# Changing a minibinder's side chains against an HMG box domain-containing protein

The target is an HMG box domain-containing protein from Okeania sp. KiyG1, or possibly one domain of it.

Target sequence: MSEKYVVIVQEIPSPIAKKVHSENLEIEEVKTKPTPVYSPIEKSSPTPNTTLILPPPDPFKLAVNRAINAAEMAQSAQTKIEWEAVASQWQDATEFMKIVPASHPKYKQARKKIKEYQGYADYAMREAKMKK

Starting binder sequence: HRTRLERRIVARVRRRYDGPDAEKLARYFFAFVEAFGEALRRHGVRPPPNLDDLILDTADNFLDLPEEVTPEAIERQLRRLWPLLWYMVRAAQ

In silico complex, binder last:
């Protein structure tokens, strides 16, 4: 009945614990665990493509995904370098919001989030400055 | 009050999703709002005003509703929001 509610509560409120993500990552690992080689290949993406029907990346979604990643990293960040990485991800998310075109249905939200995300990057930099 | 919060969540969910599982989806959002608020209190963090609006607005921007509304799919989506909401509340202090 409501057992899913209880599961969520128990798992999410892991406190300042250092290994909060060690069990939530439930990827089947079916795909050959080794590093996906395609990661570094995007450097010079093929410009004149042939027939792949792939919509262009949505900068709003890219920004949102980066913001989620930054916040996930912050949950276990302990060092100056880790907090600087959090800030860098918030800056990347901010840049994606800046390039959301005026024709985008969430354009107005994107404009508001530029300032909001800059504030989150500033917060991460303040945290980094408190570390040694 | 709880009943008022539940009605607000149902109304917002139905505005975005009018499928047969709208009430079930609203129940998961309601449980999430209560769990997050309880976690803030347990850690001595004062919840911001209108925490329900913060959570629902964030979900509107971040979640894609699955084609099939199942407990597992909704839990997976909501779980991704938790770190972000936590960060937003902490950064605002």
């Amino acid at each position: 009945m409501s057992e899913k509610y209880v599961v969520i509560v128990q798992e999410i409120p892991s406190p300042i614990a250092k290994k909060v993500h060690s069990e939530n990552l439930e990827i089947e690992e079916v795909k050959t665990k080794p590093t996906p080689v395609y990661s570094p290949i995007e450097k010079s993406s093929p410009t004149p493509n042939t027939t792949l029907i792939l919509p262009p990346p949505d900068p709003f979604k890219l920004a949102v995904n980066r913001a989620i990643n930054a916040a996930e990293m912050a949950q276990s960040a302990q060092t100056k370098i880790e907090w600087e990485a959090v800030a860098s991800q918030w800056q990347d998310a901010t840049e994606f919001m800046k390039i959301v075109p005026a024709s985008h249905p969430k354009y107005k939200q994107a404009r508001k989030k530029i300032k909001e995300y800059q504030g989150y990057a500033d917060y991460a930099m303040r945290e980094a400055k408190m570390k040694k | 009050h709880r009943t008022r919060l539940e009605r607000r969540i149902v109304a917002r969910v139905r505005r975005r999703y009018d499928g047969p599982d709208a009430e079930k989806l609203a129940r998961y959002f309601f449980a999430f709002v209560e769990a997050f608020g309880e976690a803030l209190r347990r850690h001595g963090v004062r919840p911001p005003p209108n925490l329900d609006d913060l959570i629902l607005d964030t979900a509107d921007n971040f979640l894609d509703l699955p084609e099939e509304v199942t407990p597992e799919a909704i839990e997976r989506q909501l779980r991704r929001l938790w770190p972000l909401l936590w960060y937003m509340v902490r950064a605002a202090q």

All structures and binding effects described here are predicted by computation, and none has been measured.

## 1. N61Q+D64E+L84I

In the starting binder, Asn61 rests against target Phe60, Asp64 forms a salt bridge with target Lys61, and Leu84 sits among target Ile68, Ala71 and Trp90. Once these changes are in the sequence, predicted affinity is about the same, so the parent sequence stays.

Gln61 hydrogen-bonds to target Lys113, Glu64 keeps the salt bridge, and Ile84 trades target Ile68 for Ala67. Each change preserves the side chain's character, which may explain the tolerance.

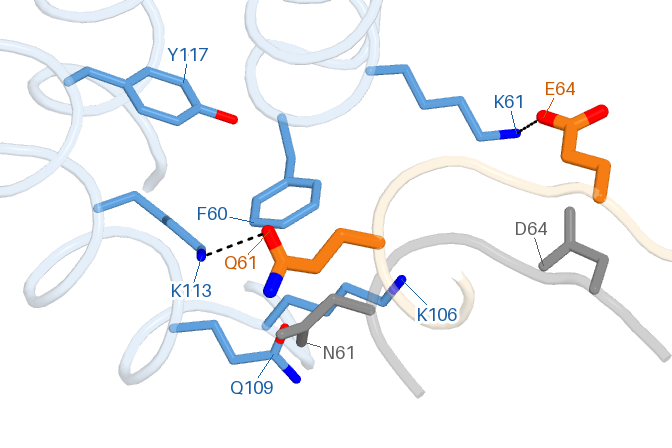
N61Q and D64E near target Phe60, Lys61 and Lys113, with old side chains gray, new ones orange and target residues blue. The close-ups each come from a single predicted structure, whose polar contacts are dashed; only those that persist from model to model count as bonds in the text.

## 2. R90A

Arg90, in binder helix 4, only grazes target Tyr123. The model suggests that R90A leaves affinity roughly where it was, and the change is not kept. Alanine grazes the same residue, so the long, charged side chain seems to add little in this pose.

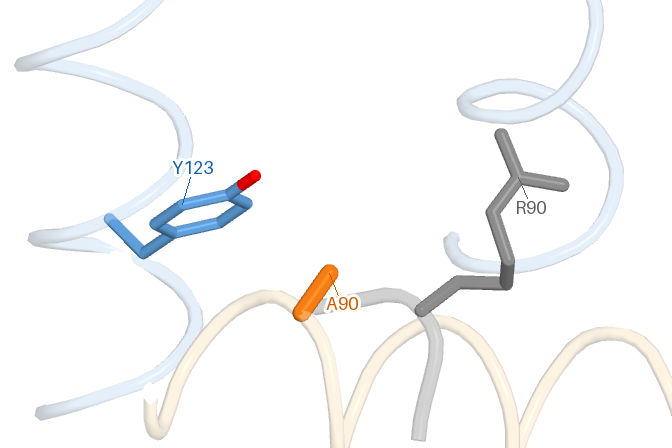
R90A beside target Tyr123.

## 3. R80Q+R90P

Binder Arg80 and Arg90 make marginal contact with target Ile68 and Tyr123, respectively. The prediction for this pair is unfavorable, and the parent sequence stays.

Both light contacts persist and do not explain the loss. Proline lacks a backbone amide hydrogen and may distort helix 4, although its effect cannot be separated from that of R80Q.

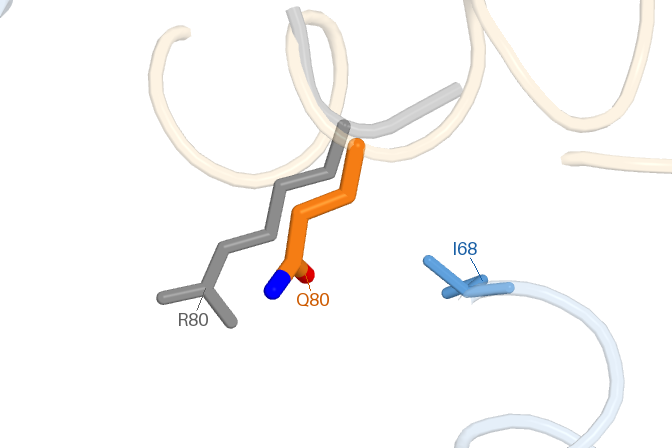
R80Q beside target Ile68.

## 4. H43N

His43, in binder helix 2, has no stable contact with the target. As a result of H43N, predicted affinity is neither clearly gained nor lost, and the variant is set aside. Asn43 also makes no lasting contact.

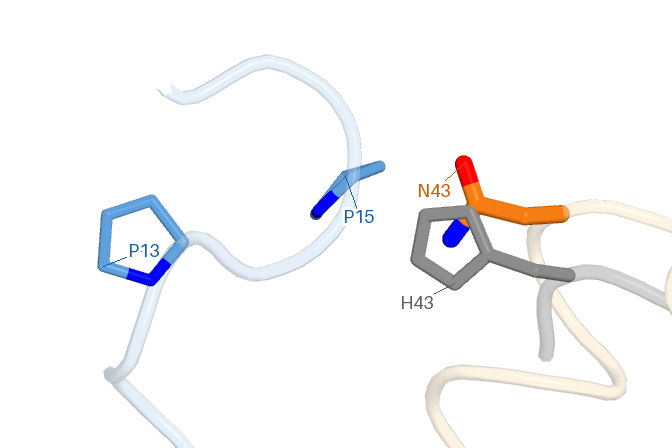
H43N with target Pro13 and Pro15.

## 5. Y28R+E34R+Y87N

Binder Tyr28 and Glu34 have no regular target partners. Tyr87 fills a pocket of target Ala71, Ala74, Val86, Trp90, Tyr120 and Tyr123, hydrogen-bonding to Trp90 and the Tyr120 backbone. Once all three changes are in, predicted affinity is far lower, and they are dropped.

The variant cannot be placed reliably on the target. Small, polar asparagine is probably a poor substitute for a ring in this hydrophobic pocket, though the two new arginines may contribute.

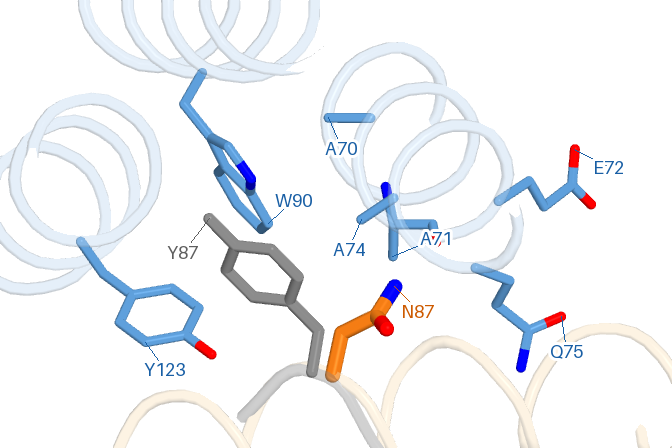
Y87N overlaid on the earlier pose, near target Ala71, Ala74, Trp90 and Tyr123.

## 6. A31V+R79G+P83R

Binder Ala31 and Arg79 brush target Tyr5 and Glu11, respectively, while Pro83 lies against target Ala71, Glu72 and Gln75. The model suggests that these changes leave affinity about where it was, so none is kept.

Val31 and Gly79 lose the light contacts. Arg83 gains a salt bridge with target Glu72 but leaves Ala71, and binder Asp60 loses its backbone hydrogen bond to target Lys106. Gains and losses may cancel.

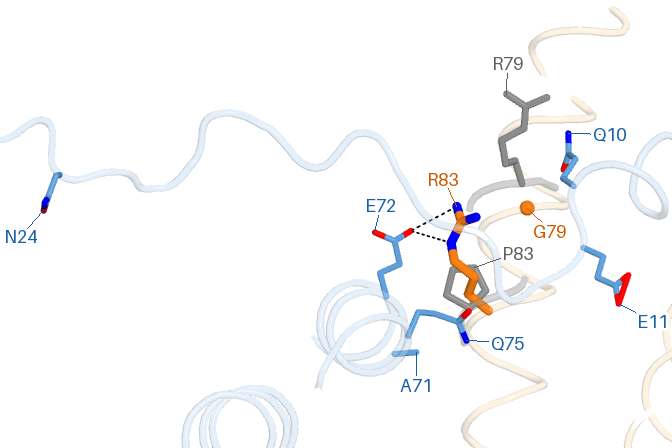
P83R and R79G with target Glu11, Ala71, Glu72 and Gln75.

## 7. Y28Q+E75Y

Neither binder Tyr28 nor Glu75 consistently touches the target. The computed verdict on this pair is no appreciable effect, and the parent sequence stands. Gln28 finds no partner, while Tyr75 meets target Ile8, an added hydrophobic contact that brings no net benefit here.

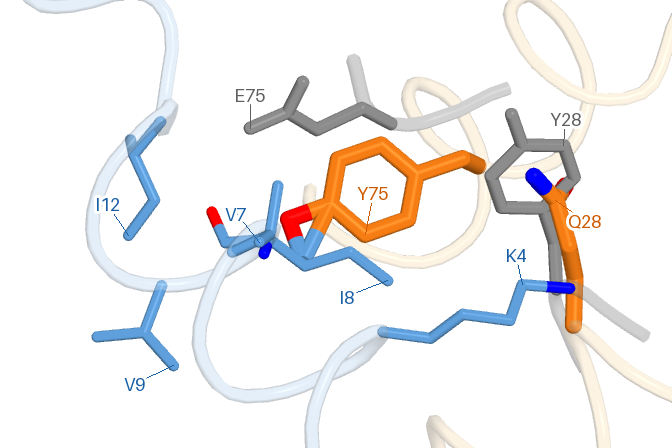
E75Y and Y28Q with target Val7, Ile8, Val9 and Ile12.

## 8. N61E+Y87F

Binder Asn61 touches target Phe60, and Tyr87 hydrogen-bonds within its pocket. As a result of these changes, modelled affinity is essentially neither gained nor lost, and neither is adopted.

Glu61 forms a salt bridge with target Lys113. Phe87 loses the hydrogen bonds but keeps all the pocket packing. The ring may matter more than the hydroxyl, although the new bridge could mask a cost.

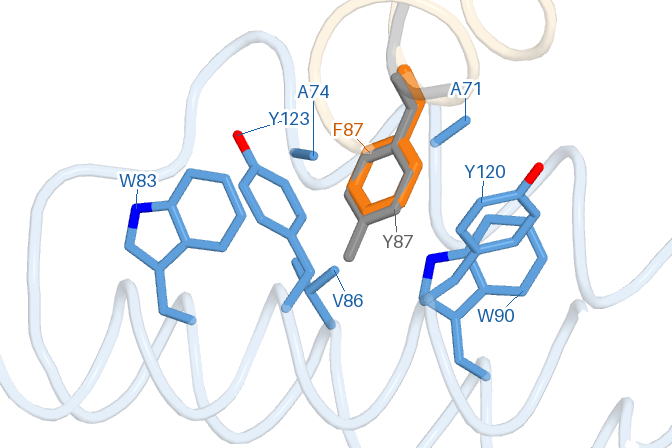
Y87F among target Ala71, Ala74, Val86, Trp90, Tyr120 and Tyr123.

## 9. F29L

Phe29, in binder helix 2, makes no lasting target contact. Once F29L is in the sequence, predicted affinity is higher, and this variant becomes the parent sequence.

Leu29 has no target partner either, but the pose shifts. Binder Phe32 now meets target Ile12, while binder Asn61 and Arg80 hydrogen-bond to target Gln109 and Asn69, respectively. The benefit appears indirect, perhaps because a smaller hydrophobic side chain lets the binder's helices settle differently.

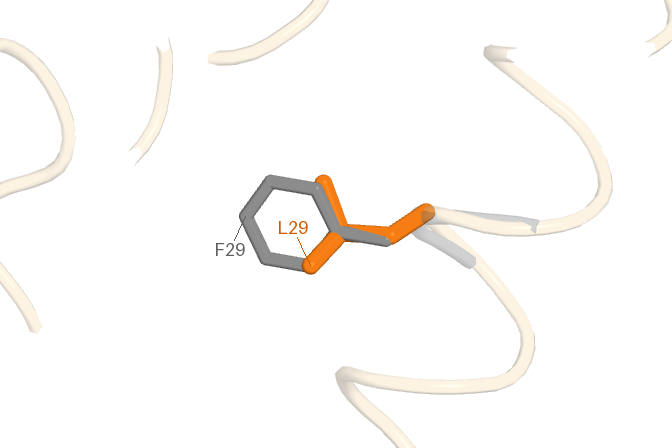
F29L with the old binder overlaid on the new pose and no target residue close enough to draw.

## 10. N61H+W82R+P83A

Binder Asn61 now touches target Phe60 and hydrogen-bonds to Lys106 and Gln109. Trp82 leans on target Gln10, and Pro83 on target Ala71, Glu72 and Gln75. The model suggests that these changes leave affinity higher than before, and all three carry forward.

His61 contacts target Val64, Arg82 target Ser14 and Pro15, and Ala83 target Glu72. Binder Asp57 and Asp64 gain salt bridges with target Lys113 and Lys106, and Leu81 reaches target Ile68, while binder Phe32 and Phe62 lose packing. Replacing proline may regularize helix 4, and the charge pairs may help, but no single change can take the credit.

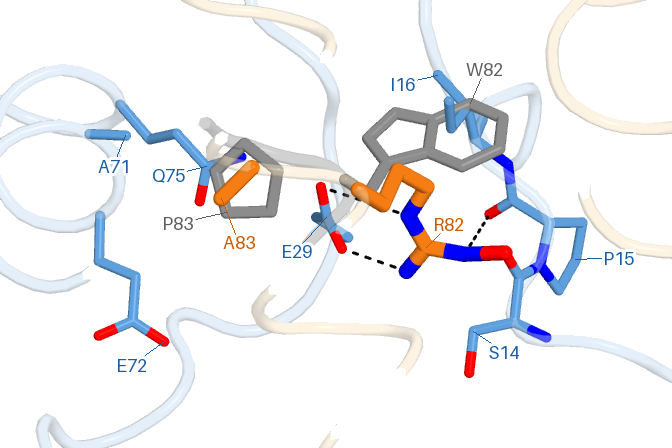
W82R and P83A near target Ser14, Pro15 and Glu72, with the old binder overlaid on the new pose.

## 11. F36M+R42M

Phe36 and Arg42 lie in binder helix 2 without stable target contacts. The prediction for this pair is strongly unfavorable, and it is discarded.

Neither methionine engages the target. Binder His61 gains a hydrogen bond to target Tyr117 and Leu84 loses target Ala67, which hardly explains so large a drop. One or both original residues may support the binder's fold.

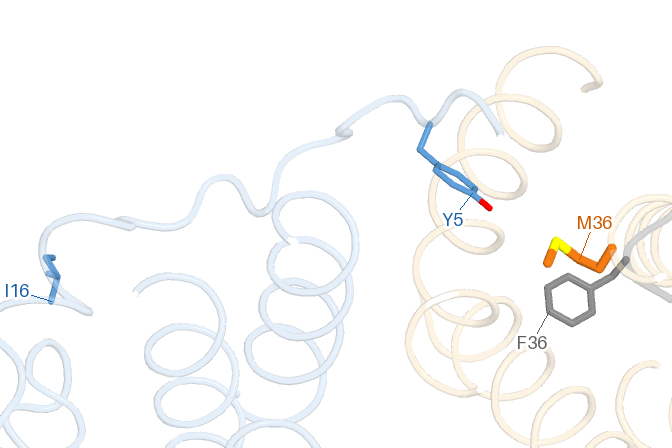
F36M with target Tyr5 and Ile16.

## 12. R90A

In the current parent sequence, Arg90 rests against target Trp83. As a result of R90A, predicted affinity is reduced, so arginine stays.

Ala90 only skims target Tyr5 and Tyr123. The salt bridges to target Lys113 and Lys106 and the hydrogen bond to target Asn69 disappear, although other contacts form. This change is neutral in variant 2, so its cost seems to depend on the surrounding sequence and pose.

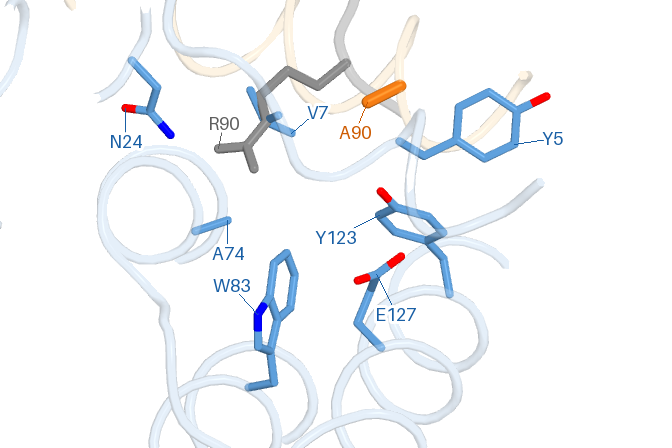
R90A with target Tyr5, Trp83 and Tyr123.

## 13. Y28M

Binder Tyr28 still lacks a regular target partner. Once Y28M is in the sequence, expected affinity is lower, and tyrosine is retained.

Met28 makes no lasting contact either. The shifted pose separates binder Arg16 from the like-charged target Lys106, but breaks the Asp57 bridge to target Lys113 and the Arg80 hydrogen bond to target Asn69. Those indirect losses may outweigh the relief.

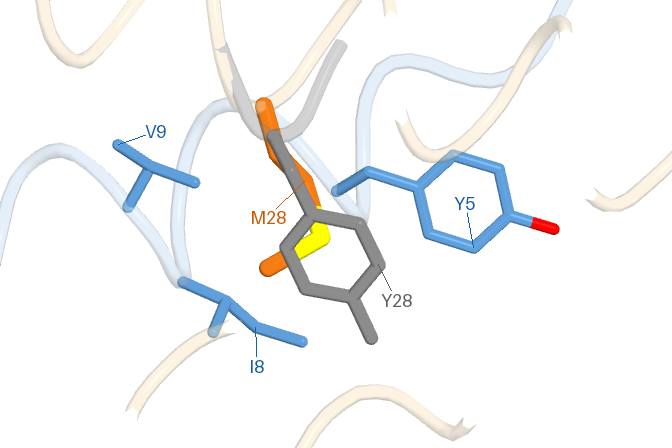
Y28M near target Tyr5, Ile8 and Val9, with the old binder overlaid on the new pose.

## 14. R79E+Y87F

Binder Arg79 has no stable target contact, while Tyr87 remains hydrogen-bonded in its pocket. The model suggests that this pair leaves affinity about where it was, and the parent sequence stays.

The binder adopts a different pose, with Glu79 still unengaged. Phe87 again keeps the packing without the hydrogen bonds, supporting the inference that the ring does most of the work.

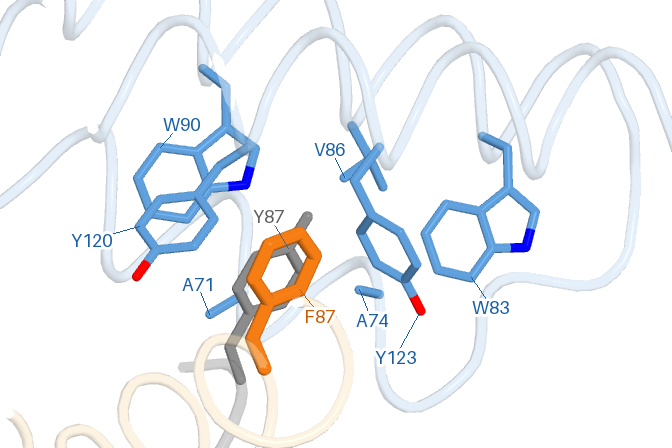
Y87F surrounded by target Ala71, Val86, Trp90, Tyr120 and Tyr123.

## 15. Y28S+A31I+R80Y

Binder Tyr28 and Ala31 lack consistent target contacts. Arg80 lies along target Ile68 and Glu72, with a salt bridge to the latter and a hydrogen bond to target Asn69. The computed effect of this combination is unfavorable, and it is dropped.

Ser28 and Ile31 find no partners. Tyr80 keeps the packing but loses both polar interactions, suggesting that arginine suits this site better. Elsewhere, bridges to target Lys113 and Lys106 give way to others with Lys61 and Glu72, and binder Leu81 leaves target Ile68, so the cause may be shared.

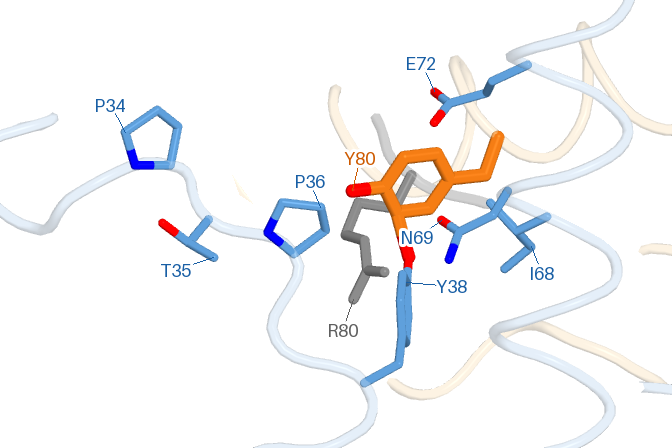
R80Y with target Ile68, Asn69 and Glu72.

## 16. H43N+P66V

Neither binder His43 nor Pro66, in the loop after helix 3, steadily touches the target. As a result of these changes, predicted affinity is gained, and both enter the parent sequence.

The new residues make no lasting contact, but neighboring binder Leu65 now rests on target Lys61. Valine may let the loop rearrange. The neutral result for H43N in variant 4 fits that idea, but comes from a different parent sequence.

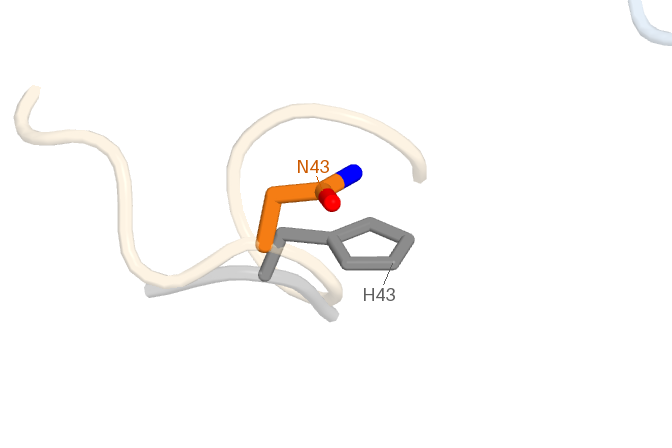
H43N with the old binder overlaid on the new pose and no target residue within drawing range.

## 17. A83S

Binder Ala83 now sits against target Ala71, Glu72 and Gln75. Once A83S is in the sequence, predicted affinity is essentially unchanged, so alanine stays. Ser83 keeps the first two contacts and adds no hydrogen bond to the target, so its hydroxyl seems to offer little.

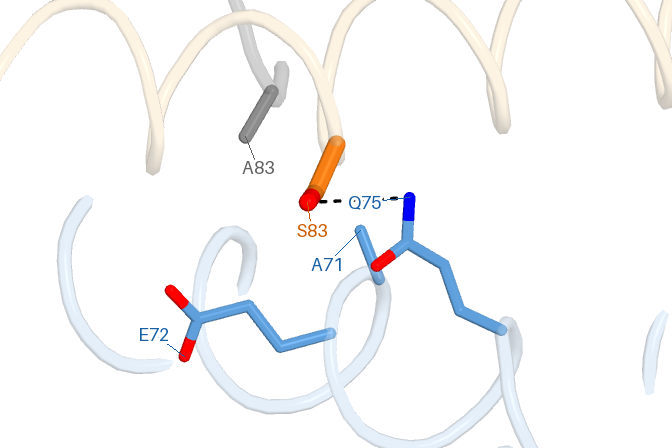
A83S beside target Ala71, Glu72 and Gln75.

## 18. E75D+R90A

Binder Glu75 brushes target Ile8 and Ile12, and Arg90 now hydrogen-bonds to target Tyr123. The model suggests that these changes leave affinity near where it was, and neither is kept.

Asp75 settles against target Ile8, while Ala90 loses the hydrogen bond. Arg90 may matter less now that it no longer lies on target Trp83, or E75D may compensate.

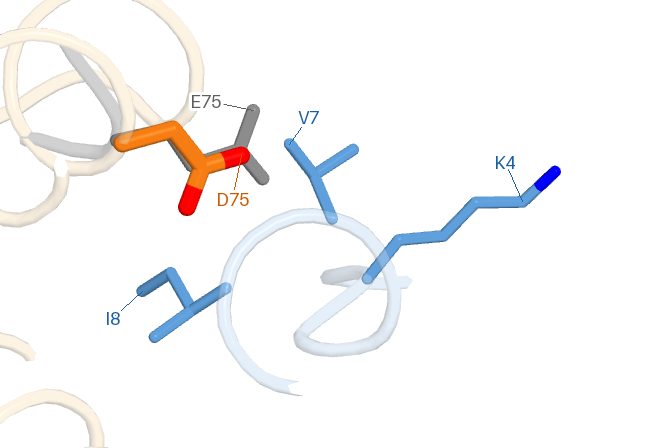
E75D near target Lys4, Val7 and Ile8, with the old binder overlaid on the new pose.

## 19. L65Y+R90F

Binder Leu65 contacts target Lys61, and Arg90 hydrogen-bonds to target Tyr123. The prediction for this pair is no clear effect, and the parent sequence stands.

Tyr65 keeps target Lys61, adds Val64 and hydrogen-bonds to Lys106. Phe90 exchanges the Tyr123 bond for packing on target Tyr5 and Ile8. A broader set of contacts need not raise predicted affinity.

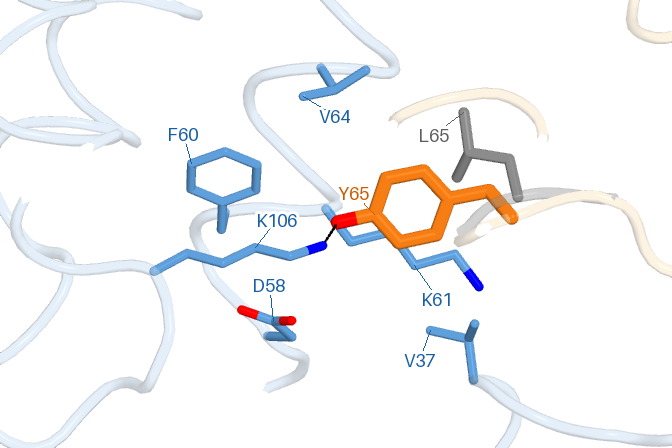
L65Y near target Lys61, Val64 and Lys106, with the old binder overlaid on the new pose.

## The resulting design and the target's preferences

The best design is variant 16, which carries F29L+H43N+N61H+P66V+W82R+P83A. It is predicted to bind far better than the start, with a confidently modelled interface.

Final binder sequence: HRTRLERRIVARVRRRYDGPDAEKLARYLFAFVEAFGEALRRNGVRPPPNLDDLILDTADHFLDLVEEVTPEAIERQLRRLRALLWYMVRAAQ

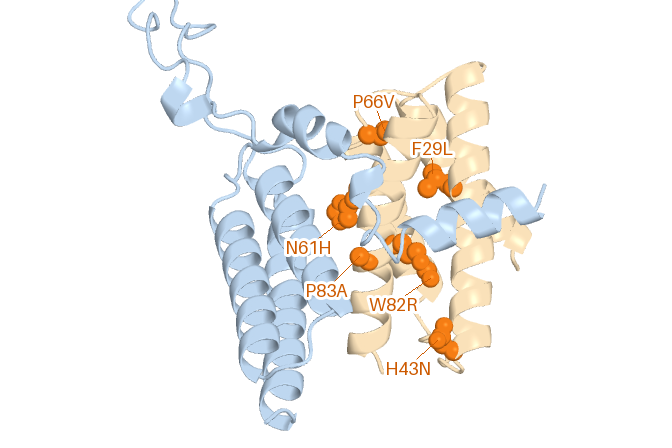
The final complex, with the target pale blue, the binder pale orange and side chains that differ from the start as orange spheres.

The predictions favor a hydrophobic face on binder helix 4. It centers on an aromatic ring at position 87, either tyrosine or phenylalanine, in the pocket around target Trp90, Tyr120 and Tyr123. Binder Leu81 and Leu84 cover target Ile68, while Met88 and Ala91 meet target Tyr120. Alanine or serine suits position 83, and the value of Arg90 depends on context.

Around that core, they favor complementary charge: arginine at binder position 80 for target Glu72 and neighboring Asn69, and acidic residues at 57 and 64 for target Lys113 and Lys106. Binder His61 adds packing against target Phe60 and Val64, as does Leu65 against target Lys61.

The predictions disfavor variants carrying asparagine at 87, proline at 90, or glutamine or tyrosine at 80, though each is tested only alongside other changes. They also argue against treating binder helix 2 as freely changeable. Despite its sparse target contacts, they favor leucine at 29, retaining Tyr28, and avoiding the joint replacement of Phe36 and Arg42 with methionine.